The target is a TetR family transcriptional regulator from an Actinomycetes bacterium.

Target sequence: MIIVIEISYEGRHIQMKRRNIRQEMISGAINLLAERGVQGTSFAVVTEATDTPRGSIYHHFPGGKNELIEAAVASIGSVVKTLIDAVDVSSPIEVVEQFVGSWRALLLANNFASNCAVANVSLGAGDDDSLRDSAGGVFNDWRESLASAFERSGVDRDDAVDFADVCLAAVEGAMILGRASGSDDIFDALSRQLSKLVG

Starting Fv, numbered sequentially along each chain (HC and LC mark its residues, and unmarked ones are the target's): VH: EVQLLESGGDLIQPGGSLRLSCAASGVTFDSYYMSWVRQAPGKGLEWVSIITGGGSSYYADSVKGRFTISRDNSKNTLYLQMHSLRAEDTAVYYCARYPSGRHKDVWGKGTTVTVSS VL: DIVMTQSPSFLSASVGDRVTITCRASQGVGLFVAWYQQKPGKAPKLLIQAFGNLQSGVPSRFSGSGSGTEFTLTISSLQPEDFATYYCQQTFSRTLTFGQGTKVEIK

This is the structural model for those sequences.
């Protein structure tokens, strides 16, 4: 399965075709970042994985590999933000269960083959400030969205920020452990212990 | 080419037991989660069970406690052990591999289980 | 288990029509809905995976949209080979429930 983020809308026939080609490259890069990290993601590998001409990459991403990776990070970042913004806020425990459940579902949907693409960019950026800042910006967006969800569920702002930080760190760690073990059992422990924390 | 082939479907009386097998060819199971999906005559698809590459298993409420999914990765074979069969278990049973990264979903042709007195 | 309810159960349409099929989840499932096509006597075929992800070899006239509890499969211009039964499936929980199906027939 390829994780393809398609935010499509009707009415723009020509623009939709150009966005679809660019979006295919972005989606391929997201999958490669999640599977292989920054070091394993190159224009050659992306064009092979998406069956696109190598010259088309420079047309769509004249800033090179970093431009593609930044677009991939922004794209998956936006999708995950949408998931977080949509969680059921009827109680803090339901926020935890929906958030942890979403990350479990991501791991399962990729059949344990992938880690978080944004985390892999953060870890693999090395000295590249632009890539590191892009990943950091996305994590900050996710933390704020999750804190907002806890607030809307009735949690005081200071606690909501702390709960969001702990939950995000926990699910990122659980992705790593789940991929390594081929098991999602750690998400049961997360669900239980984080629910105690916020309850 | 990846192919899945189910076997073990039979006519059986209520309360009986049956074991379905699904043999894979053209690819190993190792990292894929596998599923059983059934379809009663003239009815829609019903998800039955899933097993992860690591061996964790989950079941539909309608079969929980009566059915057991398992896999033998060394033989590339998926199993469904069915006990306490009921008339409502009558269906074509499909074995399916869900898509992963660059690999499409794969379905078997199905094997027919009929539970009738 | 999360209940998936499709609407309509049956749809009569002509070649060239725009067809929409709706699926409602009994609780929030994020973006984790898949769509399948099944023709008589055949195994199902995945069309659209979670996140609206169109599968390789599936024509671009098929699209999926929605989030949370309401999801739509759209066929922008129905073709003769599209007369089939369509199912949604939630892939959010470990219990991967299907909707009851929507049969699309020629008018």
């Amino acid at each position: 399965m390829i994780i393809v983020i398609e935010i499509s809308y009707e009415g723009r026939h020509i623009q939709m075709k150009r966005r679809n080609i660019r979006q295919e490259m972005i989606s391929g890069a997201i999958n490669l970042l999640a599977e292989r990290g920054v070091q394993g993601t190159s224009f050659a590998v992306v064009t092979e994985a998406t069956d696109t001409p190598r010259g088309s990459i420079y047309h769509h991403f004249p800033g090179g590999k970093n431009e593609l990776i930044e677009a991939a990070v922004a794209s998956i970042g936006s999708v995950v933000k949408t998931l977080i913004d949509a969680v059921d806020v009827s109680s803090p425990i339901e926020v935890v269960e929906q958030f942890v459940g979403s990350w479990r579902a991501l791991l399962l949907a990729n059949n344990f083959a992938s880690n978080c693409a944004v985390a892999n960019v953060s870890l693999g950026a090395g000295d590249d400030d632009s890539l590191r800042d892009s990943a950091g910006g996305v994590f900050n967006d996710w933390r704020e969205s999750l804190a907002s969800a806890f607030e809307r569920s009735g949690v005081d702002r200071d606690d909501a920020v702390d709960f969001a930080d702990v939950c995000l760190a926990a699910v990122e760690g659980a992705m790593i452990l789940g991929r390594a073990s081929g098991s999602d059992d750690i998400f049961d422990a997360l669900s239980r212990q984080l629910s105690k924390l916020v309850g | 080419e990846v192919q899945l082939l189910e076997s073990g479907g039979d006519l059986i009386q209520p309360g009986g037991s049956l074991r379905l097998s699904c043999a894979a060819s053209g690819v190993t199971f190792d990292s894929y989660y596998m599923s059983w999906v059934r379809q009663a005559p003239g009815k829609g698809l019903e998800w039955v069970s899933i097993i992860t590459g690591g061996g964790s298993s989950y079941y539909a409420d309608s079969v929980k406690g009566r059915f057991t999914i398992s896999r033998d990765n060394s033989k590339n074979t998926l199993y469904l052990q069915m006990h306490s069969l009921r008339a409502e278990d009558t269906a074509v049973y499909y074995c399916a591999r869900y898509p992963s990264g660059r690999h499409k979903d794969v379905w078997g042709k199905g094997t027919t289980v009929t539970v009738s007195s | 288990d999360i209940v998936m309810t499709q609407s309509p159960s049956f749809l009569s349409a002509s070649v060239g029509d725009r067809v929409t099929i709706t699926c409602r989840a009994s609780q929030g499932v994020g973006l984790f809905v898949a769509w399948y096509q099944q023709k008589p006597g055949k195994a199902p075929k995945l069309l659209i995976q979670a996140f609206g992800n169109l599968q390789s070899g599936v024509p671009s006239r098929f699209s999926g949209s929605g989030s949370g509890t309401e999801f739509t499969l759209t066929i922008s211009s129905l073709q003769p080979e599209d007369f089939a039964t369509y199912y949604c499936q939630q892939t959010f929980s470990r219990t991967l429930t299907f909707g009851q199906g929507t049969k699309v027939e020629i008018k």

All structures and binding outcomes here are computed, with no experiment behind them.

Trial 1 makes two substitutions in CDR-H3, HC S100→N and HC G101→E. The serine rests on target N111, and the glycine forms a backbone hydrogen bond with M1. Predicted affinity is about the same as that of the running best, the starting design, which stays. In a shifted pose, the asparagine meets N110 and A113, and the glutamate meets N31 and E35. Repulsion from E35 may offset the added packing.

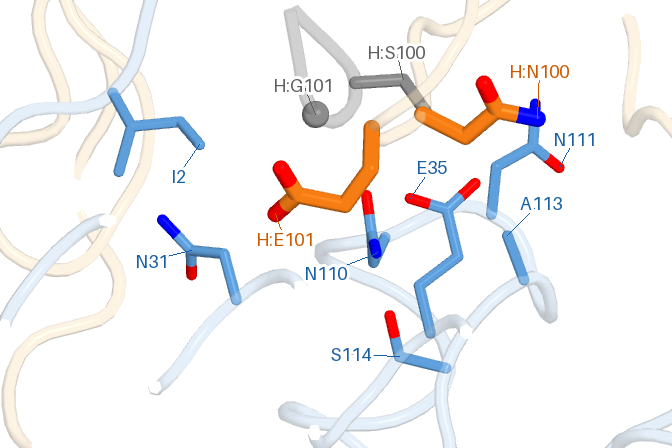
HC S100→N and HC G101→E near target N31, E35, N110 and A113, with old side chains gray, new ones orange and target residues blue. In every panel, a dashed line is a polar contact in that particular model; the discussion ignores those that don't recur across predictions.

Trial 2 combines HC Y33→W with HC G101→V. The CDR-H1 tyrosine lies against L108 and N111, and its backbone hydrogen-bonds to N111. The variant is predicted to associate far less readily than the running best. Tryptophan keeps both partners, but valine only grazes the target, and the binder moves, breaking the backbone bond from HC G54 to G182. A branched residue may restrict the loop where glycine did not.

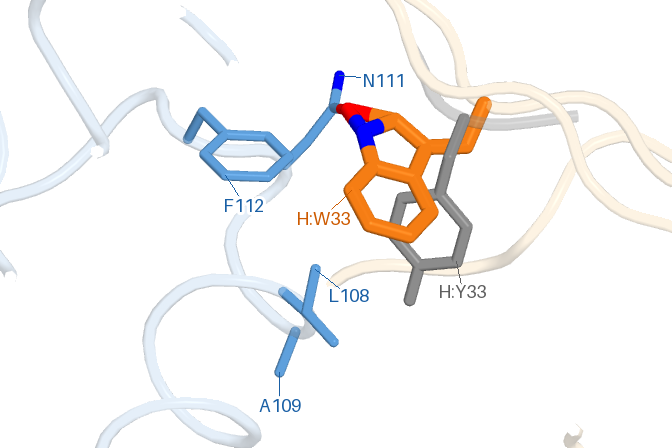
HC Y33→W with target L108, N111 and F112.

Trial 3 pairs LC L31→V with LC G52→K. The CDR-L1 leucine touches L83, while the CDR-L2 glycine has no stable partner. The modelled hold on the target loosens sharply, and no reliable pose emerges. Valine may be too short, or lysine may disturb its loop.

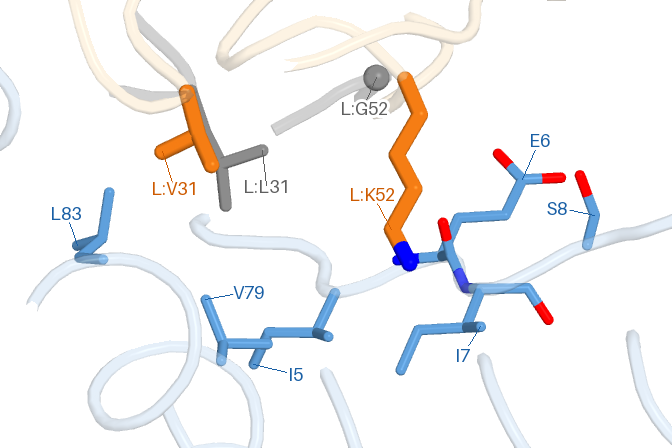
LC L31→V and LC G52→K laid onto the earlier pose, near target I5, E6, V79 and L83.

Trial 4 tests LC Q55→H and LC F92→G. The glutamine makes no lasting contact, and the CDR-L3 phenylalanine covers target G101 and S102. This binder is predicted to engage far less tightly than the running best, and cannot be placed with confidence. Small helix residues leave a flat surface for a ring, so removing the ring is a plausible cause.

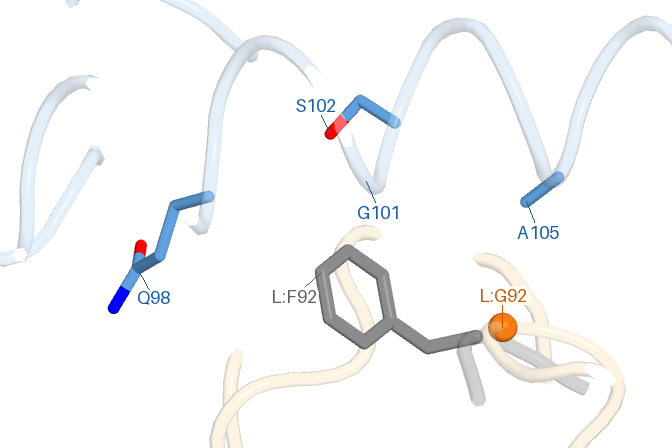
LC F92→G with target G101, S102 and A105.

Trial 5 brings HC P99→L and LC Q49→M. The CDR-H3 proline brushes A109, and the framework glutamine touches M1. Computed affinity seems about level with the running best. Leucine only skims L108 and A109, and methionine finds no regular partner. The pose shifts, with gains and losses elsewhere that may cancel.

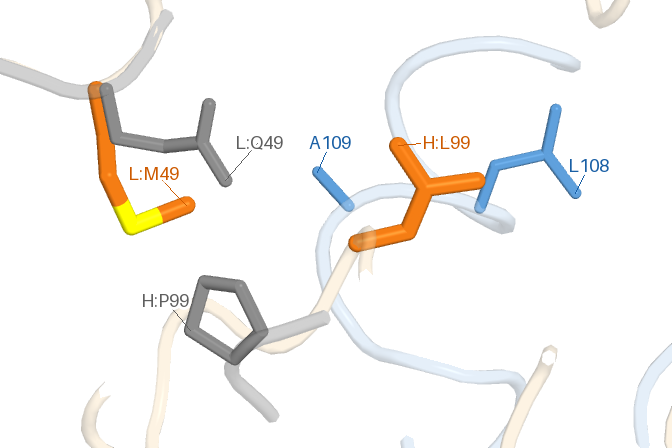
HC P99→L and LC Q49→M near target L108 and A109, with the old binder laid onto the new pose.

Trial 6 returns to HC Y33→W, beside L108 and N111, and adds LC L54→M at a CDR-L2 position with no consistent contact. The variant is expected to associate about as readily as the running best. In an altered pose, tryptophan packs against L108 and F112 and retains the backbone bond to N111, while methionine grazes I3. Tryptophan can apparently fit, which points toward the valine in trial 2.

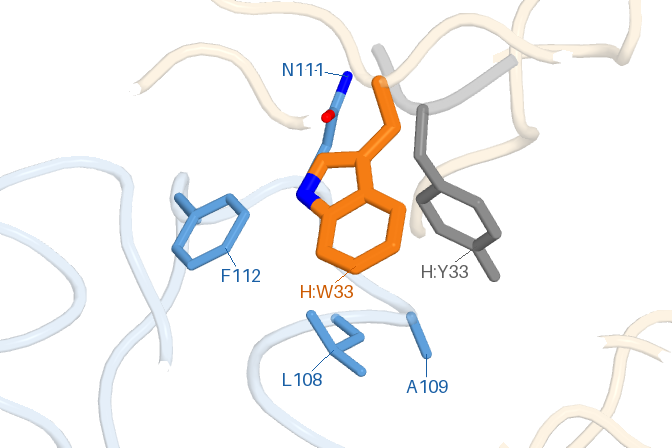
HC Y33→W beside target L108, N111 and F112.

Trial 7 combines HC P99→E, at the edge of A109, with LC F92→G, over G101 and S102. The predicted hold becomes much weaker, and the pose is uncertain. Both variants lacking this ring behave alike, strengthening the case for it, although the glutamate could also contribute.

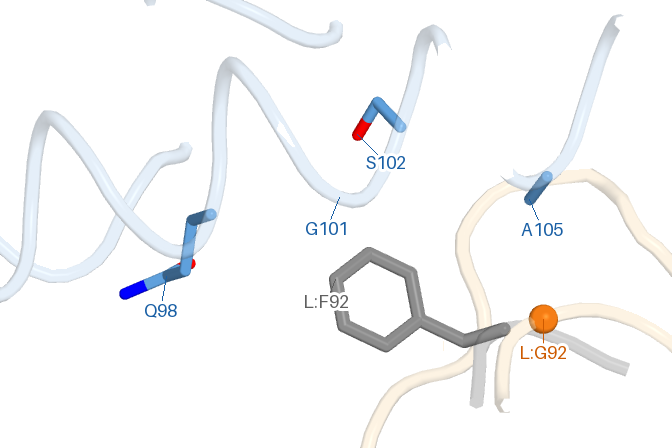
LC F92→G opposite target Q98, G101 and S102.

Trial 8 introduces HC G53→P in CDR-H2 and LC G28→H in CDR-L1. These glycines lightly touch G182 and Q98, respectively. The binder is predicted to engage more tightly and becomes the running best, with both substitutions carried forward. Proline packs against F112 and G182, and histidine against Q98. Each probably fills unused space, and proline may also stiffen its loop, but their shares cannot be separated.

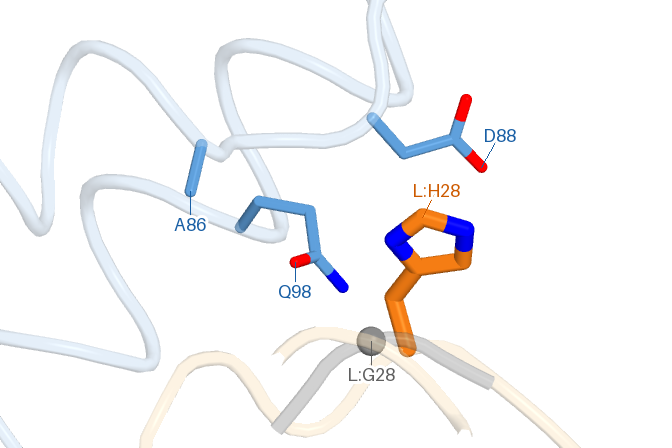
LC G28→H with target A86, D88 and Q98.

Trial 9 tries HC S100→T and LC L31→M. The serine now contacts N110 and N111 and hydrogen-bonds to the N110 backbone, while the leucine sits on L83. Predicted affinity is roughly that of the running best, which stays. The pose shifts, threonine keeps only N111, and methionine just reaches L83. These thinner contacts do not explain the even result.

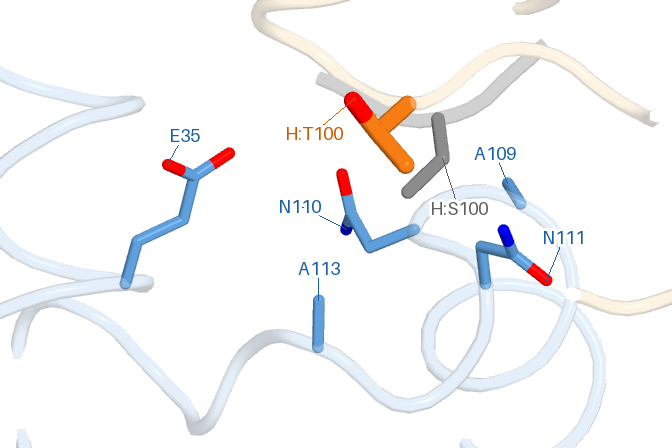
HC S100→T with target N110, N111 and A113.

Trial 10 makes HC T52→G and HC P53→G. Both old residues lean on F112, the threonine hydrogen-bonds to the G182 backbone, and the proline touches G182. The variant is predicted to associate much less readily than the running best. Both F112 contacts and the threonine's bond disappear as the binder shifts. A run of glycines probably leaves CDR-H2 too bare and flexible.

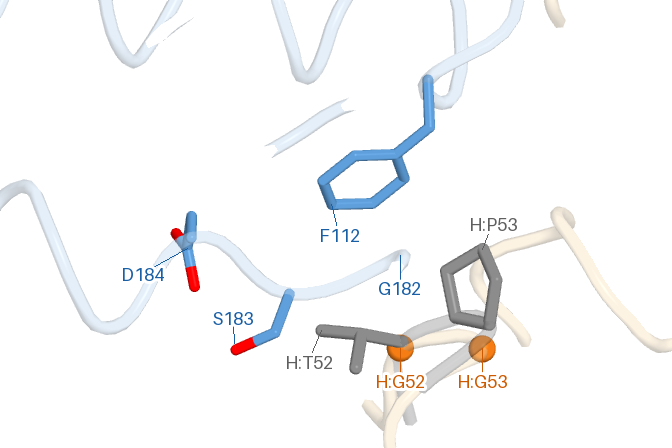
HC T52→G and HC P53→G with target F112 and G182.

Trial 11 pairs HC Y33→W with HC G101→P. Here the tyrosine contacts L108, N111 and F112, and the glycine brushes M1, E35 and N110. The computed hold loosens. Tryptophan loses F112, and proline settles against N110. Since tryptophan and, separately, glutamate at HC 101 appeared in neutral variants, backbone restriction by proline or valine is a plausible explanation.

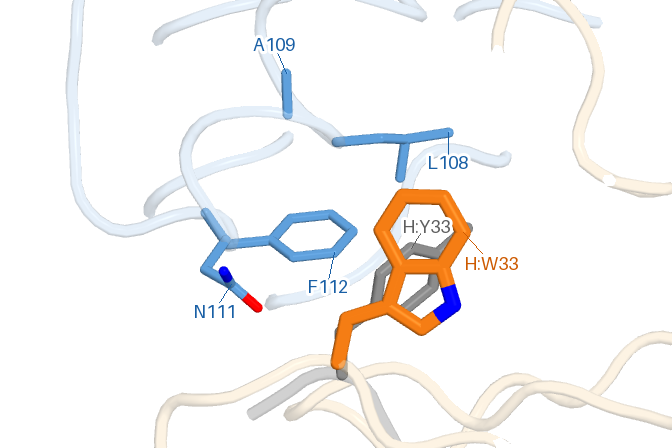
HC Y33→W near target L108, N111 and F112.

Trial 12 tests HC Y33→A, at that same site, with LC F92→Y, whose old ring lies on target G101. This binder is predicted to engage more tightly and takes over as the running best, keeping both substitutions. Alanine preserves the backbone bond to N111 and the F112 contact, and the new tyrosine still covers G101. The pose shifts, bringing HC Y98 onto L108 and HC R102 onto E35. Less bulk may let CDR-H3 settle in, though the added hydroxyl could also help.

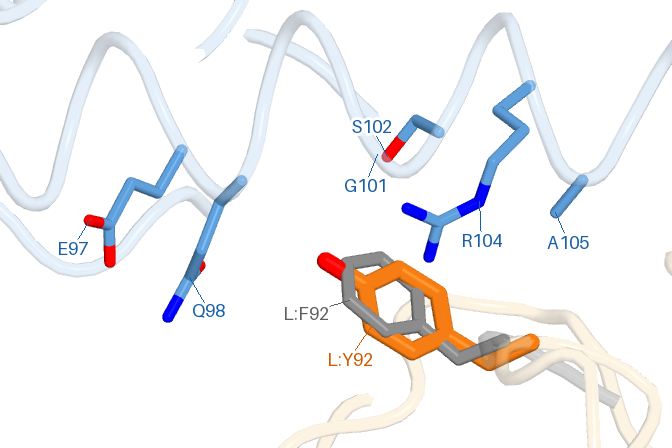
LC F92→Y with target E97, G101 and R104.

Trial 13 introduces HC D105→H, at a CDR-H3 position with no steady partner, and LC G30→V, where the CDR-L1 glycine grazes L83. Predicted affinity is higher, so both substitutions enter the running best. The histidine remains out of contact, but valine nestles among L83, A86, V87 and Q98. Nearby, LC H28 gains D88 and a backbone bond to Q98. Filling this largely hydrophobic patch is the likelier cause, although neither substitution is tested alone.

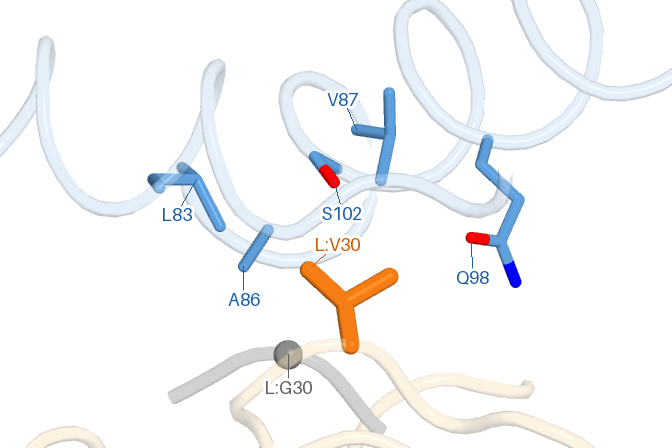
LC G30→V with target L83, A86, V87 and Q98.

Trial 14 combines HC Y98→Q and LC N53→G. The CDR-H3 tyrosine packs on L108 and bonds through its backbone to N111, while the CDR-L2 asparagine has no stable contact. The variant is expected to associate about as readily as the running best, which stays. Glutamine loses L108 but keeps the bond, and glycine skims V4 and I5. The backbone may matter more here than the ring.

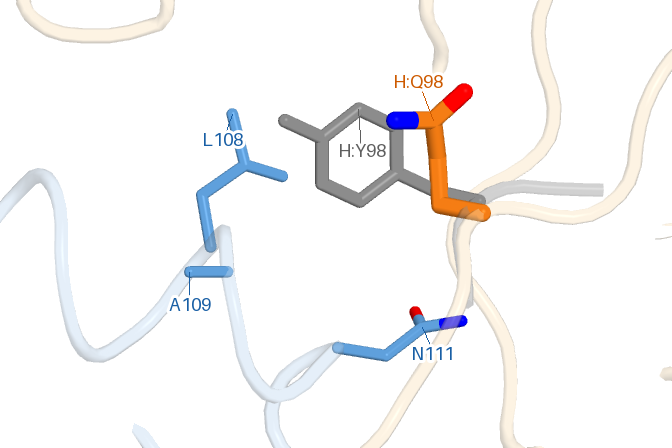
HC Y98→Q with target L108 and N111.

Trial 15 makes LC V30→T and LC L31→F. The valine occupies the patch around L83 and V87, and the leucine touches T82, L83 and A86. The modelled hold weakens. Phenylalanine keeps the leucine's partners, but threonine trades the valine's packing for a hydrogen bond to S102, and LC H28 loses D88 and its backbone bond to Q98. A hydroxyl probably suits this greasy patch less than a methyl does.

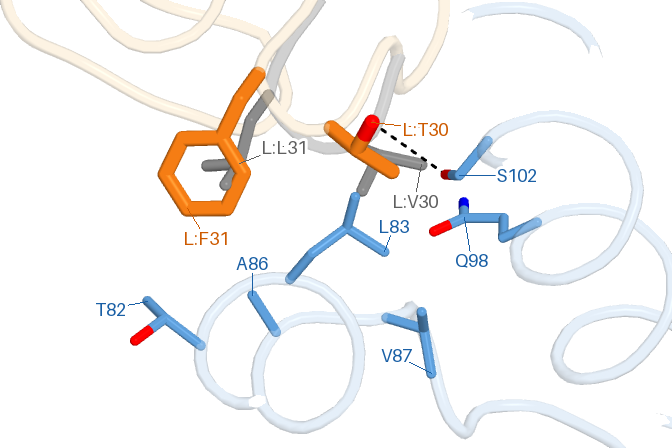
LC V30→T and LC L31→F with target T82, L83, V87 and S102.

Trial 16 pairs HC S100→M, where serine rests on N110, with LC V30→I, in the same valine patch. The binder is predicted to engage far less tightly than the running best. Methionine reaches N110 and A113, while isoleucine keeps A86 and Q98 but loses L83 and V87. CDR-L3 also loses contacts with R104, L108 and the D184 backbone. Isoleucine may be too large to seat properly, though methionine could share the blame.

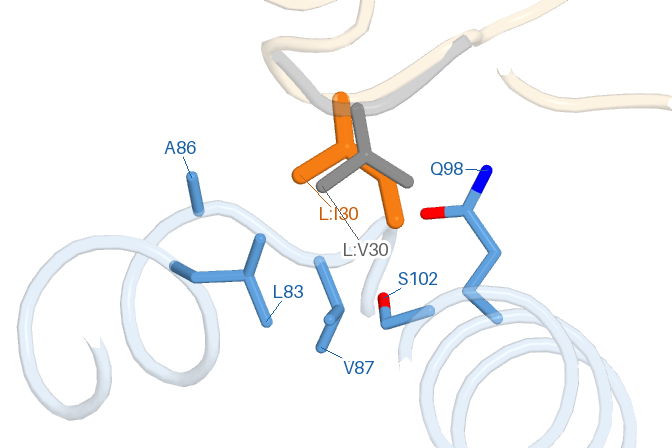
LC V30→I with target L83, A86, V87 and Q98.

The overall best comes from trial 13. It carries HC Y33→A, HC G53→P, HC D105→H, LC G28→H, LC G30→V and LC F92→Y, and is predicted to bind far better than the start, with a confidently modelled interface.

Final sequence: VH: EVQLLESGGDLIQPGGSLRLSCAASGVTFDSYAMSWVRQAPGKGLEWVSIITPGGSSYYADSVKGRFTISRDNSKNTLYLQMHSLRAEDTAVYYCARYPSGRHKHVWGKGTTVTVSS VL: DIVMTQSPSFLSASVGDRVTITCRASQHVVLFVAWYQQKPGKAPKLLIQAFGNLQSGVPSRFSGSGSGTEFTLTISSLQPEDFATYYCQQTYSRTLTFGQGTKVEIK

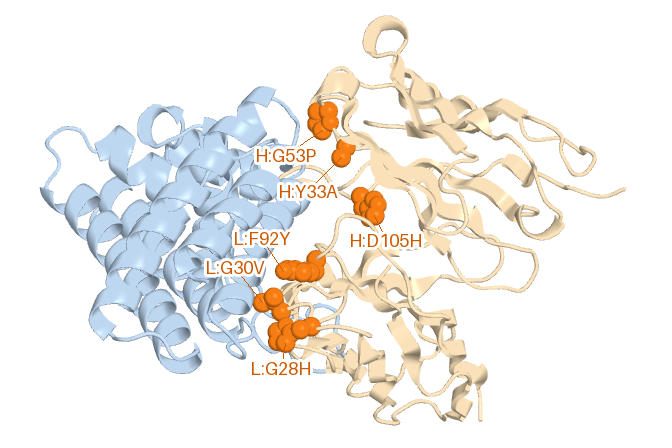
The whole final complex, with the target pale blue, the binder pale orange and side chains changed from the start as orange spheres.

The predictions favor hydrophobic packing around target L83, with a compact valine at LC 30, leucine at LC 31, and phenylalanines at LC 32 and LC 51. They also favor histidine at LC 28 beside Q98 and an aromatic ring at LC 92 over G101. On the heavy chain, the preferred design has threonine and proline at HC 52 and HC 53 against F112 and G182, and backbone bonds to N111 from HC Y98 and a small HC A33. Salt bridges from LC R94 to D184 and D188, and from HC R102 to E35, complete the modelled interface, though neither arginine was varied.

The substitutions to avoid, each seen only alongside another, are glycine at LC 92 or across HC 52 and HC 53, valine or proline at HC 101, and a polar or larger residue at LC 30.